# Substitutions in a minibinder against ribosome-binding factor A

The starting design was a 63-residue minibinder that laid two helices against ribosome-binding factor A from an unclassified gammaproteobacterium.

Target sequence: MDVHFKRTDRVAEQIQKSLAMLIQKSLKDPRLGMITVNEVRVTKDLAYADVYFSVFPDEHAKQTELLLSNASSFLRKQLALELSTRITPKLRFRFDASLAQGEKITRALMEGRQSPSSLEDDELGV

Starting binder: SAQELADRLEKATLDLKKVFTKEANRLYKESPEKRKKIEEIAAEFKELVDKMYDIVEELRAMQ

Computed backbone of the complex, before any changes:
């Protein structure tokens, strides 16, 4: 169990590094914004890699996700040349809302600190 | 080793891209009047990332 988990983490890390470079160097479509690969999660059987990305400007997230998905077979073929594994996962691109939500969470925490009713303070004190 | 340096530079480049993308999006939304300038800076940053990846590739080719 632990050995299998660590193996998939290593594959995910390698995919993240390879895809970041491949996307930057190989996809020259002017409709693509600047794409950042934030995280890759690989299924235990190496069938799928969920690739979480952000993009600037992020208003283009859906367009970018579609373009990346349309390029997924090309990217998978290039990735297969770089991976040491026998199996190269199929790529599923997902917009990473966590960076956008991280900004929203920070703003909410600051608002909660400044403007929450005294009832929240009473609850924390209990 | 050249491989270790390449790996460290690649990781640092990924981290810089994450920071830039997040903050550039924030500035883009906050300052609509400056969007053209922010886009120019982002294009320059993208070119810097390309050059960083070229250096990483050169280091890996030394092995």
């Amino acid at each position: 169990m632990d050995v299998h988990f660590k193996r998939t983490d290593r594959v995910a890390e390698q995919i993240q590094k390879s895809l970041a470079m491949l996307i930057q160097k190989s996809l020259k479509d002017p409709r693509l914004g600047m794409i950042t690969v934030n995280e890759v999660r690989v299924t235990k059987d190496l069938a799928y890699a969920d690739v979480y990305f952000s993009v600037f400007p992020d208003e283009h997230a859906k367009q970018t996700e579609l373009l990346l998905s349309n390029a997924s077979s090309f990217l998978r073929k290039q990735l297969a040349l770089e991976l040491s594994t026998r199996i190269t996962p199929k790529l599923r691109f997902r917009f990473d809302a966590s960076l956008a939500q991280g900004e929203k969470i920070t703003r909410a925490l600051m608002e909660g600190r400044q403007s929450p009713s005294s009832l929240e303070d009473d609850e924390l004190g209990v | 080793s050249a491989q270790e340096l390449a790996d460290r530079l690649e990781k640092a480049t990924l981290d810089l891209k994450k920071v830039f993308t997040k903050e550039a999006n924030r500035l883009y939304k906050e300052s609509p009047e400056k969007r053209k300038k922010i886009e120019e800076i982002a294009a320059e940053f993208k070119e810097l990332v390309d050059k960083m990846y070229d250096i990483v590739e050169e280091l890996r080719a030394m092995q």

Binder helix 1 crossed the target's strands, touching Met34, Thr36, Asn38 and Phe56, and reached the loop bearing Asp58. Helix 2 ran from the target's Phe56 and Met34 to a target helix presenting Ala20, Met21, Gln24 and Lys25.

All structures and binding effects came from computer models of the interface, and none was measured. Each mutant was built on, and compared with, the best design so far, called the template.

## 1. V56P

Binder Val56, in helix 2, packed on target Met21. Predicted engagement of the target by the V56P mutant persisted essentially unchanged, and the template was kept. Proline made no steady contact, and binder Tyr53 lost touch with target Ala20. Proline usually disturbs helices, but this one lay near the chain's end, where distortion may have mattered little.

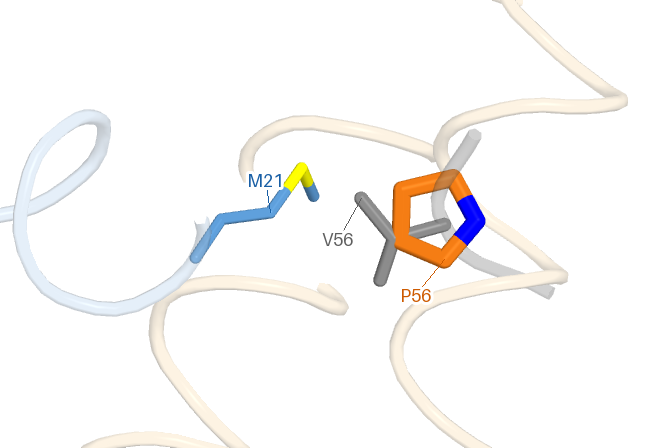
V56P beside target Met21, with the old side chain gray, the new one orange and target residues blue. Only one of the repeated predictions is pictured each time, with dashes for its possible hydrogen bonds; only those that persist from model to model count as bonds in the text.

## 2. Y53K

Binder Tyr53, in helix 2, lay across target Ala20, Met21 and Gln24. Introducing Y53K gave looser predicted binding, so tyrosine stayed. Lysine still touched Met21 and Gln24 and hydrogen-bonded to the Ala20 backbone, but binder Lys17, Lys46 and Val49 lost contacts with Gln24. A broad ring probably seated this target helix better than a thin, flexible chain.

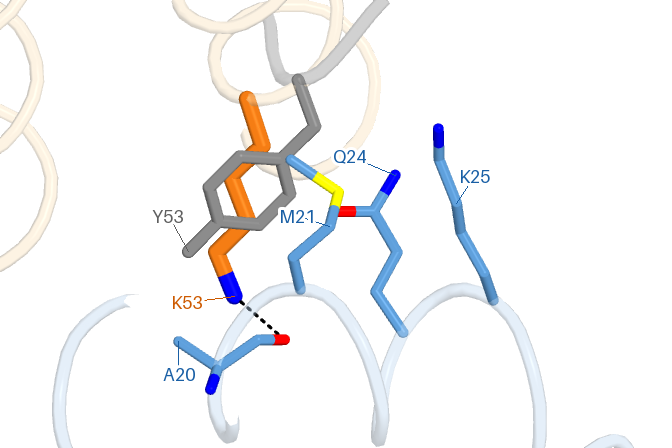
Y53K with target Ala20, Met21, Gln24 and Lys25.

## 3. D50A

Binder Asp50, in helix 2, hydrogen-bonded to target Gln24 and, through its backbone, to target Lys25. Swapped into the template, D50A did not appreciably alter predicted binding and was not adopted. Alanine only grazed Gln24, and binder Lys17 also lost its bond to that residue. These polar contacts apparently added little, perhaps because water could replace them.

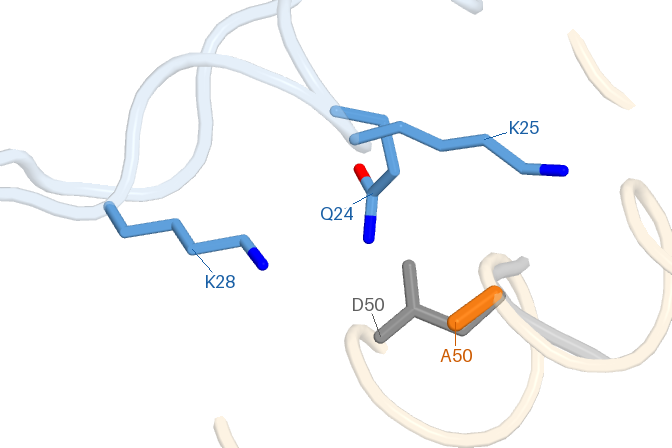
D50A with target Gln24, Lys25 and Lys28.

## 4. E10Q

Binder Glu10, in helix 1, rested against target Lys17. With E10Q, modelled binding improved, and the mutant became the template. Glutamine kept that packing, added target Met21 and hydrogen-bonded to the backbone of target Lys17. Binder Glu57 also gained a salt bridge to target Lys25. Unlike a carboxylate, an amide can donate a hydrogen bond to a backbone carbonyl, which may explain the gain.

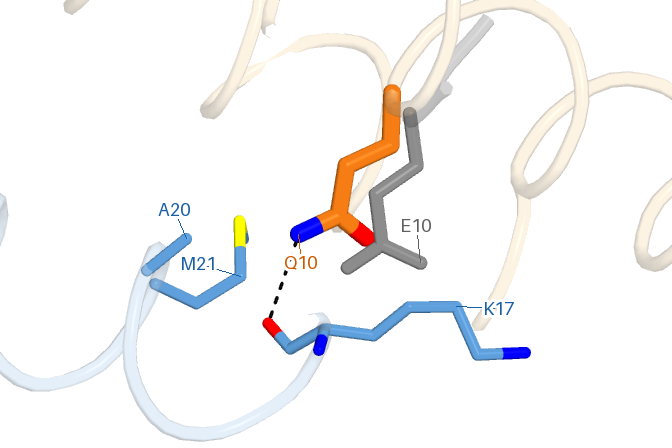
E10Q with target Lys17, Ala20 and Met21.

## 5. K17Q

Binder Lys17, in helix 1, packed on target Thr36 and hydrogen-bonded to target Gln24 and the Ile35 backbone. The K17Q substitution was predicted to be neutral and was not retained. Glutamine gave up both bonds, but still packed on Thr36 and formed a backbone hydrogen bond with it. The lysine's charge thus seemed dispensable.

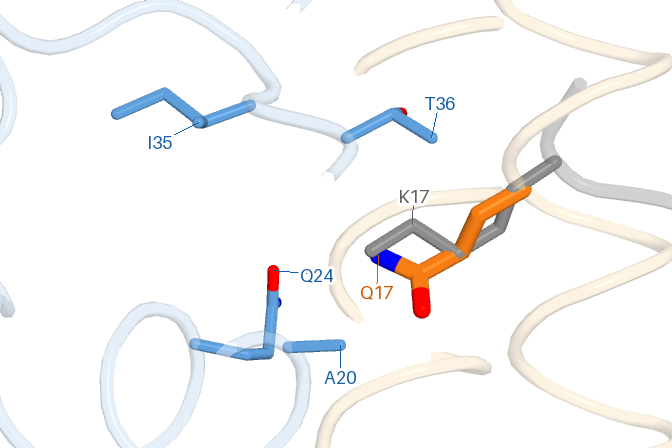
K17Q with target Ala20, Gln24, Ile35 and Thr36.

## 6. K22M

In the template, binder Lys22 of helix 1 formed a salt bridge with target Glu103. Computed engagement by the K22M mutant stayed about level, leaving the template as it was. Methionine packed on target Leu99 instead. Either the exchange was even or, more simply, this position contributed little.

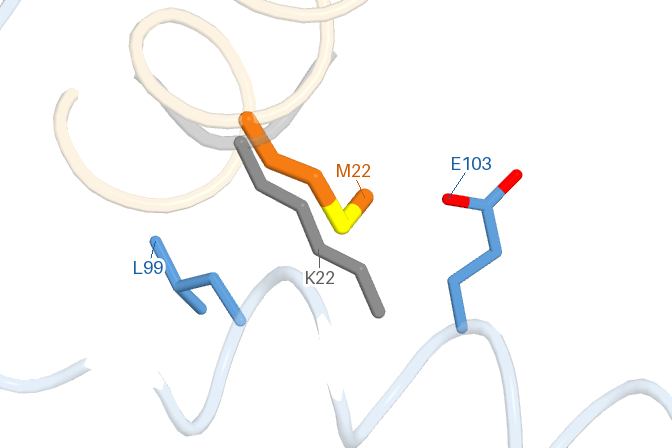
K22M with target Leu99 and Glu103.

## 7. T21D

Binder Thr21, in helix 1, hydrogen-bonded to target Thr36 and packed on target Ser54 and Val55. When T21D was introduced, predicted binding held steady, and threonine was kept. Aspartate exchanged those contacts for a hydrogen bond to Ser54. The hydroxyl groups on these strands may have offered a small polar residue alternative partners.

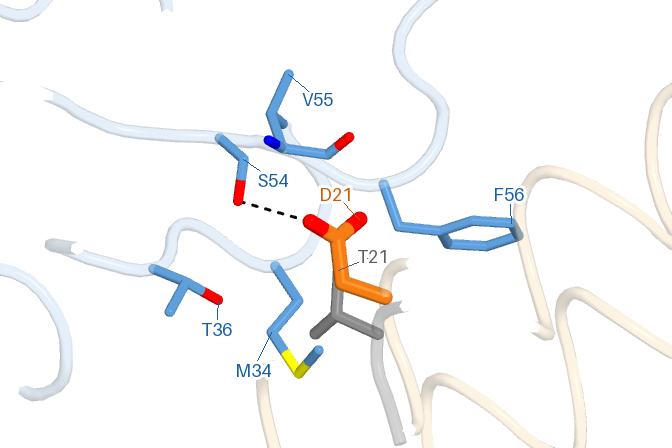
T21D with target Thr36, Ser54, Val55 and neighbouring residues.

## 8. K17M

Binder Lys17 still lay on target Thr36, bonded to target Gln24 and the Ile35 backbone. Placed in the template, K17M boosted predicted binding and was carried forward. Methionine lost the hydrogen bonds but packed on Thr36, while binder Leu14 gained contact with target Gln16 and Lys17, and binder Glu57 let go of target Lys25. Since glutamine had also removed the charge without benefit, the gain probably came from a nonpolar side chain that was easier to bury against the strand.

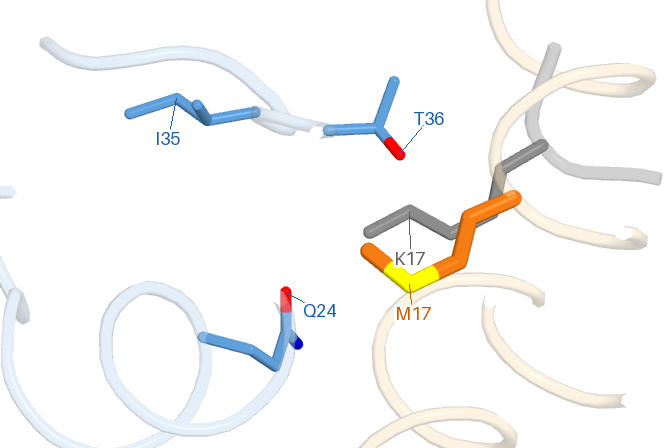
K17M with target Gln24, Ile35 and Thr36.

## 9. K46F

Binder Lys46, in helix 2, packed on target Gln24 and Met34, and its backbone hydrogen-bonded to Gln24. Under K46F, modelled binding worsened sharply, and the mutant was discarded. Phenylalanine touched only Met34, while binder Phe20 and Phe45 both lost their hold on that residue. The rigid ring probably crowded an occupied site and shifted the helix away from Gln24.

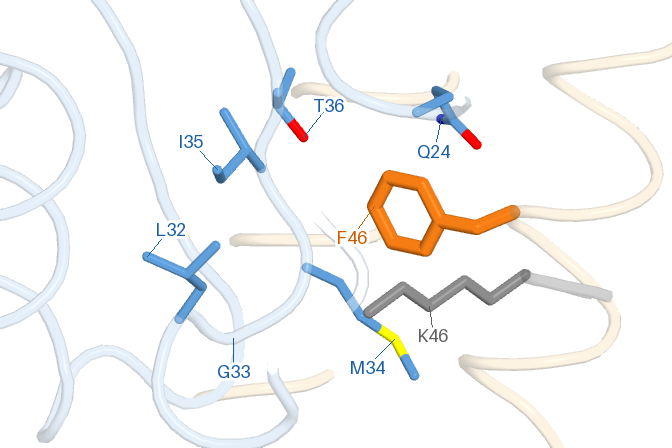
K46F with target Gln24, Met34 and nearby residues.

## 10. K29R

Binder Lys29, in helix 1, formed a salt bridge with Asp58 in a target loop. K29R had no clear predicted effect, so lysine remained. Arginine made the same bridge with no other change in contacts, suggesting that either positive side chain served.

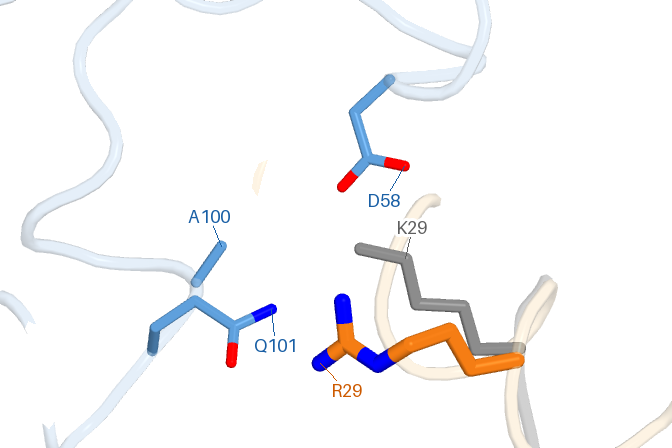
K29R with target Asp58, Ala100 and Gln101.

## 11. N25Q

Binder Asn25, in helix 1, packed on target Phe56 and Asp58 and hydrogen-bonded to the backbones of target Val55 and Asp58. The N25Q mutant was predicted to engage the target about as well as the template, which stood. Glutamine lost the Val55 bond but kept the residue's other contacts, so the loop seemed to accommodate a longer amide.

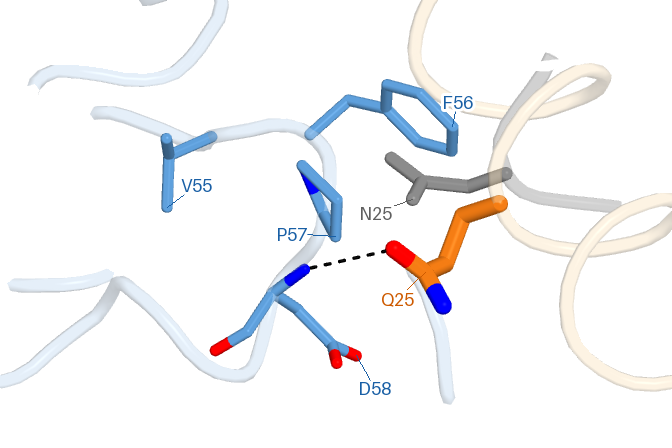
N25Q with target Val55, Phe56, Pro57 and Asp58.

## 12. V49D

Binder Val49, in helix 2, packed on target Gln24. Introducing V49D gave much looser predicted binding, and valine was kept. Aspartate scarcely reached Gln24, and binder Lys46 lost both its packing and its backbone bond there. The likely cost was a charge placed at a sheltered, nonpolar position with no compensating partner, compounded by aspartate's poor fit in helices.

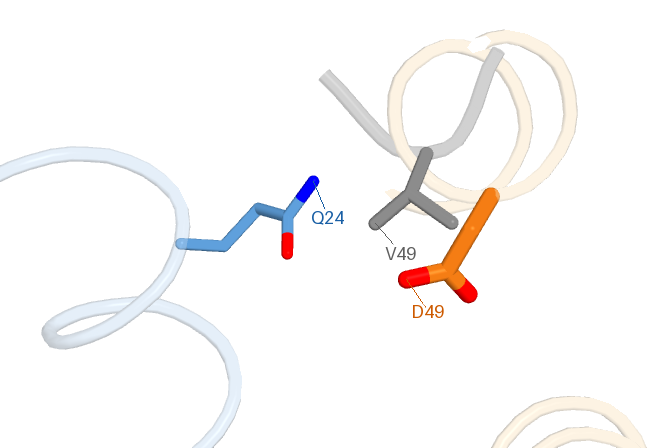
V49D beside target Gln24.

## 13. F20R

Binder Phe20, in helix 1, packed on target Met34. In the template background, F20R impaired predicted binding and was rejected. Arginine still reached Met34, but binder Phe45 no longer did, and binder Met17 left target Thr36. A charged group probably unsettled the nonpolar cluster around Met34.

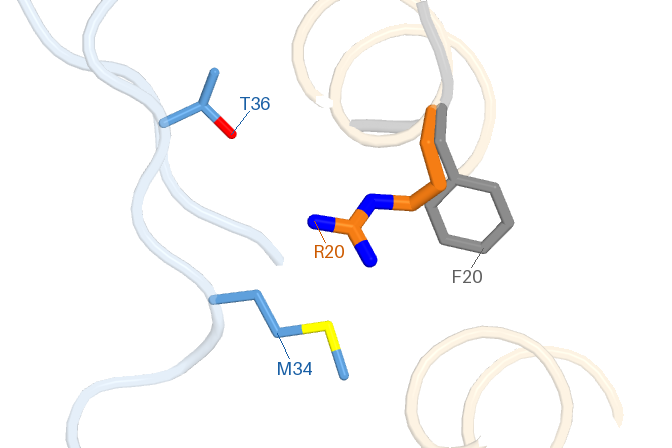
F20R with target Met34 and Thr36, the old binder laid onto the new pose.

## 14. K18I

Binder Lys18, in helix 1, packed on target Asn38. Modelled binding improved with K18I, and this mutant became the template. Isoleucine packed on the same residue and nothing else shifted, so the contacts did not explain the gain. A compact nonpolar side chain may simply have been less costly to bury.

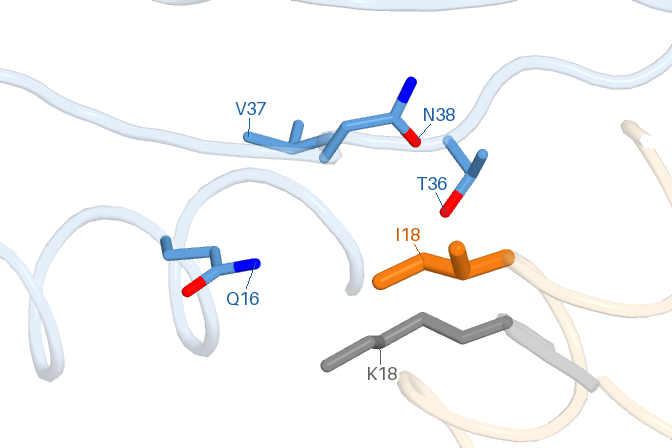
K18I with target Gln16, Thr36, Val37 and Asn38.

## 15. L14K

Binder Leu14, in helix 1, packed on target Gln16 and Lys17. The L14K substitution was predicted to be unfavorable and was not kept. Lysine retained Gln16 and reached target Asn38, hydrogen-bonding to its backbone, but it and binder Lys11 both lost contact with target Lys17. The new bond apparently could not repay the lost packing and a positive charge placed near the target's lysine.

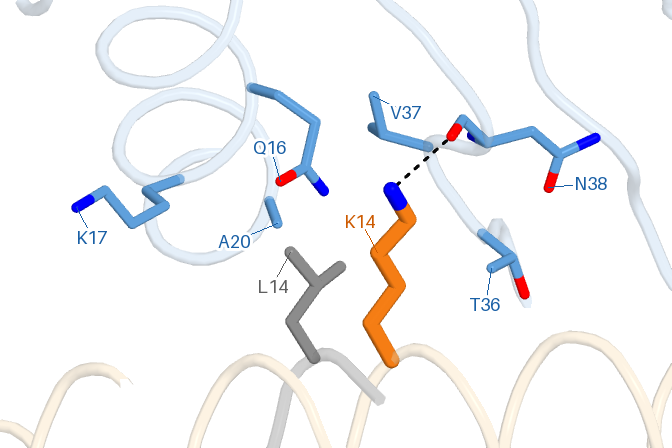
L14K with target Gln16, Lys17, Asn38 and surrounding residues.

## 16. I38V

Binder Ile38, in helix 2, packed on target Phe56. Predicted engagement by the I38V mutant was essentially unchanged, and isoleucine stayed. Valine preserved the contact, suggesting that a slightly smaller branched side chain sufficed beside this ring.

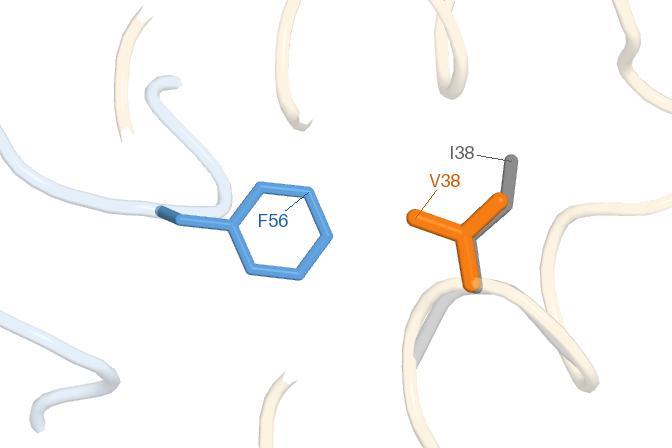
I38V beside target Phe56.

## 17. K22N

In the current template, binder Lys22 of helix 1 had no steady target contact. Introducing K22N left computed binding about the same, and the template was retained. Asparagine only brushed target Asn38, Ser54 and Leu99, and binder Phe20 lost its contact with target Met34 at no evident cost. As with methionine, the result fitted a peripheral position.

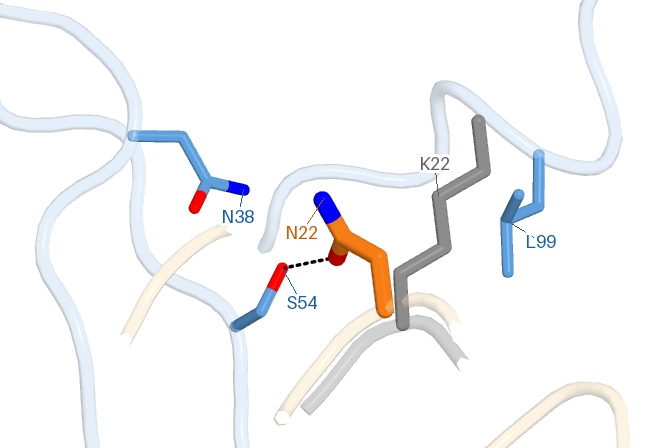
K22N with target Asn38, Ser54 and Leu99.

## 18. T21N

Binder Thr21, in helix 1, now packed on target Thr36, Ser54 and Val55. Swapped into the template, T21N made little difference to predicted binding and was not adopted. Asparagine hydrogen-bonded to Ser54 and to the backbones of target Met34 and Ser54. As with aspartate, new polar bonds seemed merely to offset lost packing.

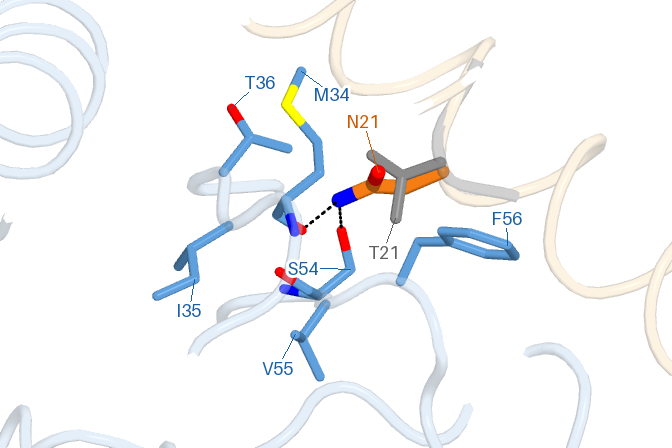
T21N with target Met34, Thr36, Ser54, Val55 and adjacent residues.

## The final design and what the target favored

The best design combined E10Q, K17M and K18I, all in helix 1, and was predicted to bind far better than the start, with a confidently modelled interface.

Final binder: SAQELADRLQKATLDLMIVFTKEANRLYKESPEKRKKIEEIAAEFKELVDKMYDIVEELRAMQ

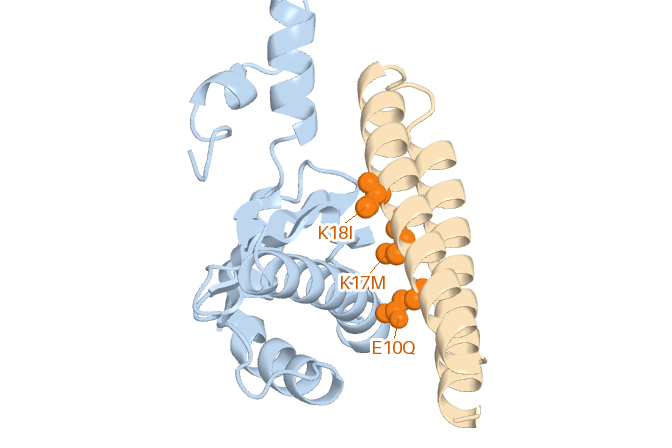
The final complex, with the target pale blue, the binder pale orange and side chains differing from the start as orange spheres.

Along helix 1, the predictions favored uncharged side chains at binder positions 10 to 18 where substitutions were tried: glutamine at 10 for the backbone of target Lys17, leucine at 14 against target Gln16 and Lys17, methionine at 17 over target Met34 and Thr36, and isoleucine at 18 on target Asn38. They also favored aromatic Phe20 on the binder, which shared target Met34 with binder Phe45.

On helix 2, the models favored a close fit around target Gln24, supplied by a flexible lysine at binder position 46, a small nonpolar valine at 49 and a broad tyrosine at 53. Target Phe56 was covered by binder Ala24, Asn25, Tyr28, Ile38 and Ala42, while binder Lys29 paired with target Asp58. Only conservative substitutions were tried in that region, and all were tolerated. Binder position 21 accepted small polar residues, and positions 22, 50 and 56 appeared permissive.

The predictions argued most strongly against a bulky ring at binder position 46 and an acid at 49, and also against positive charges at 14, 20 and 53. Overall, they favored preserving nonpolar packing over trading it for extra hydrogen bonds.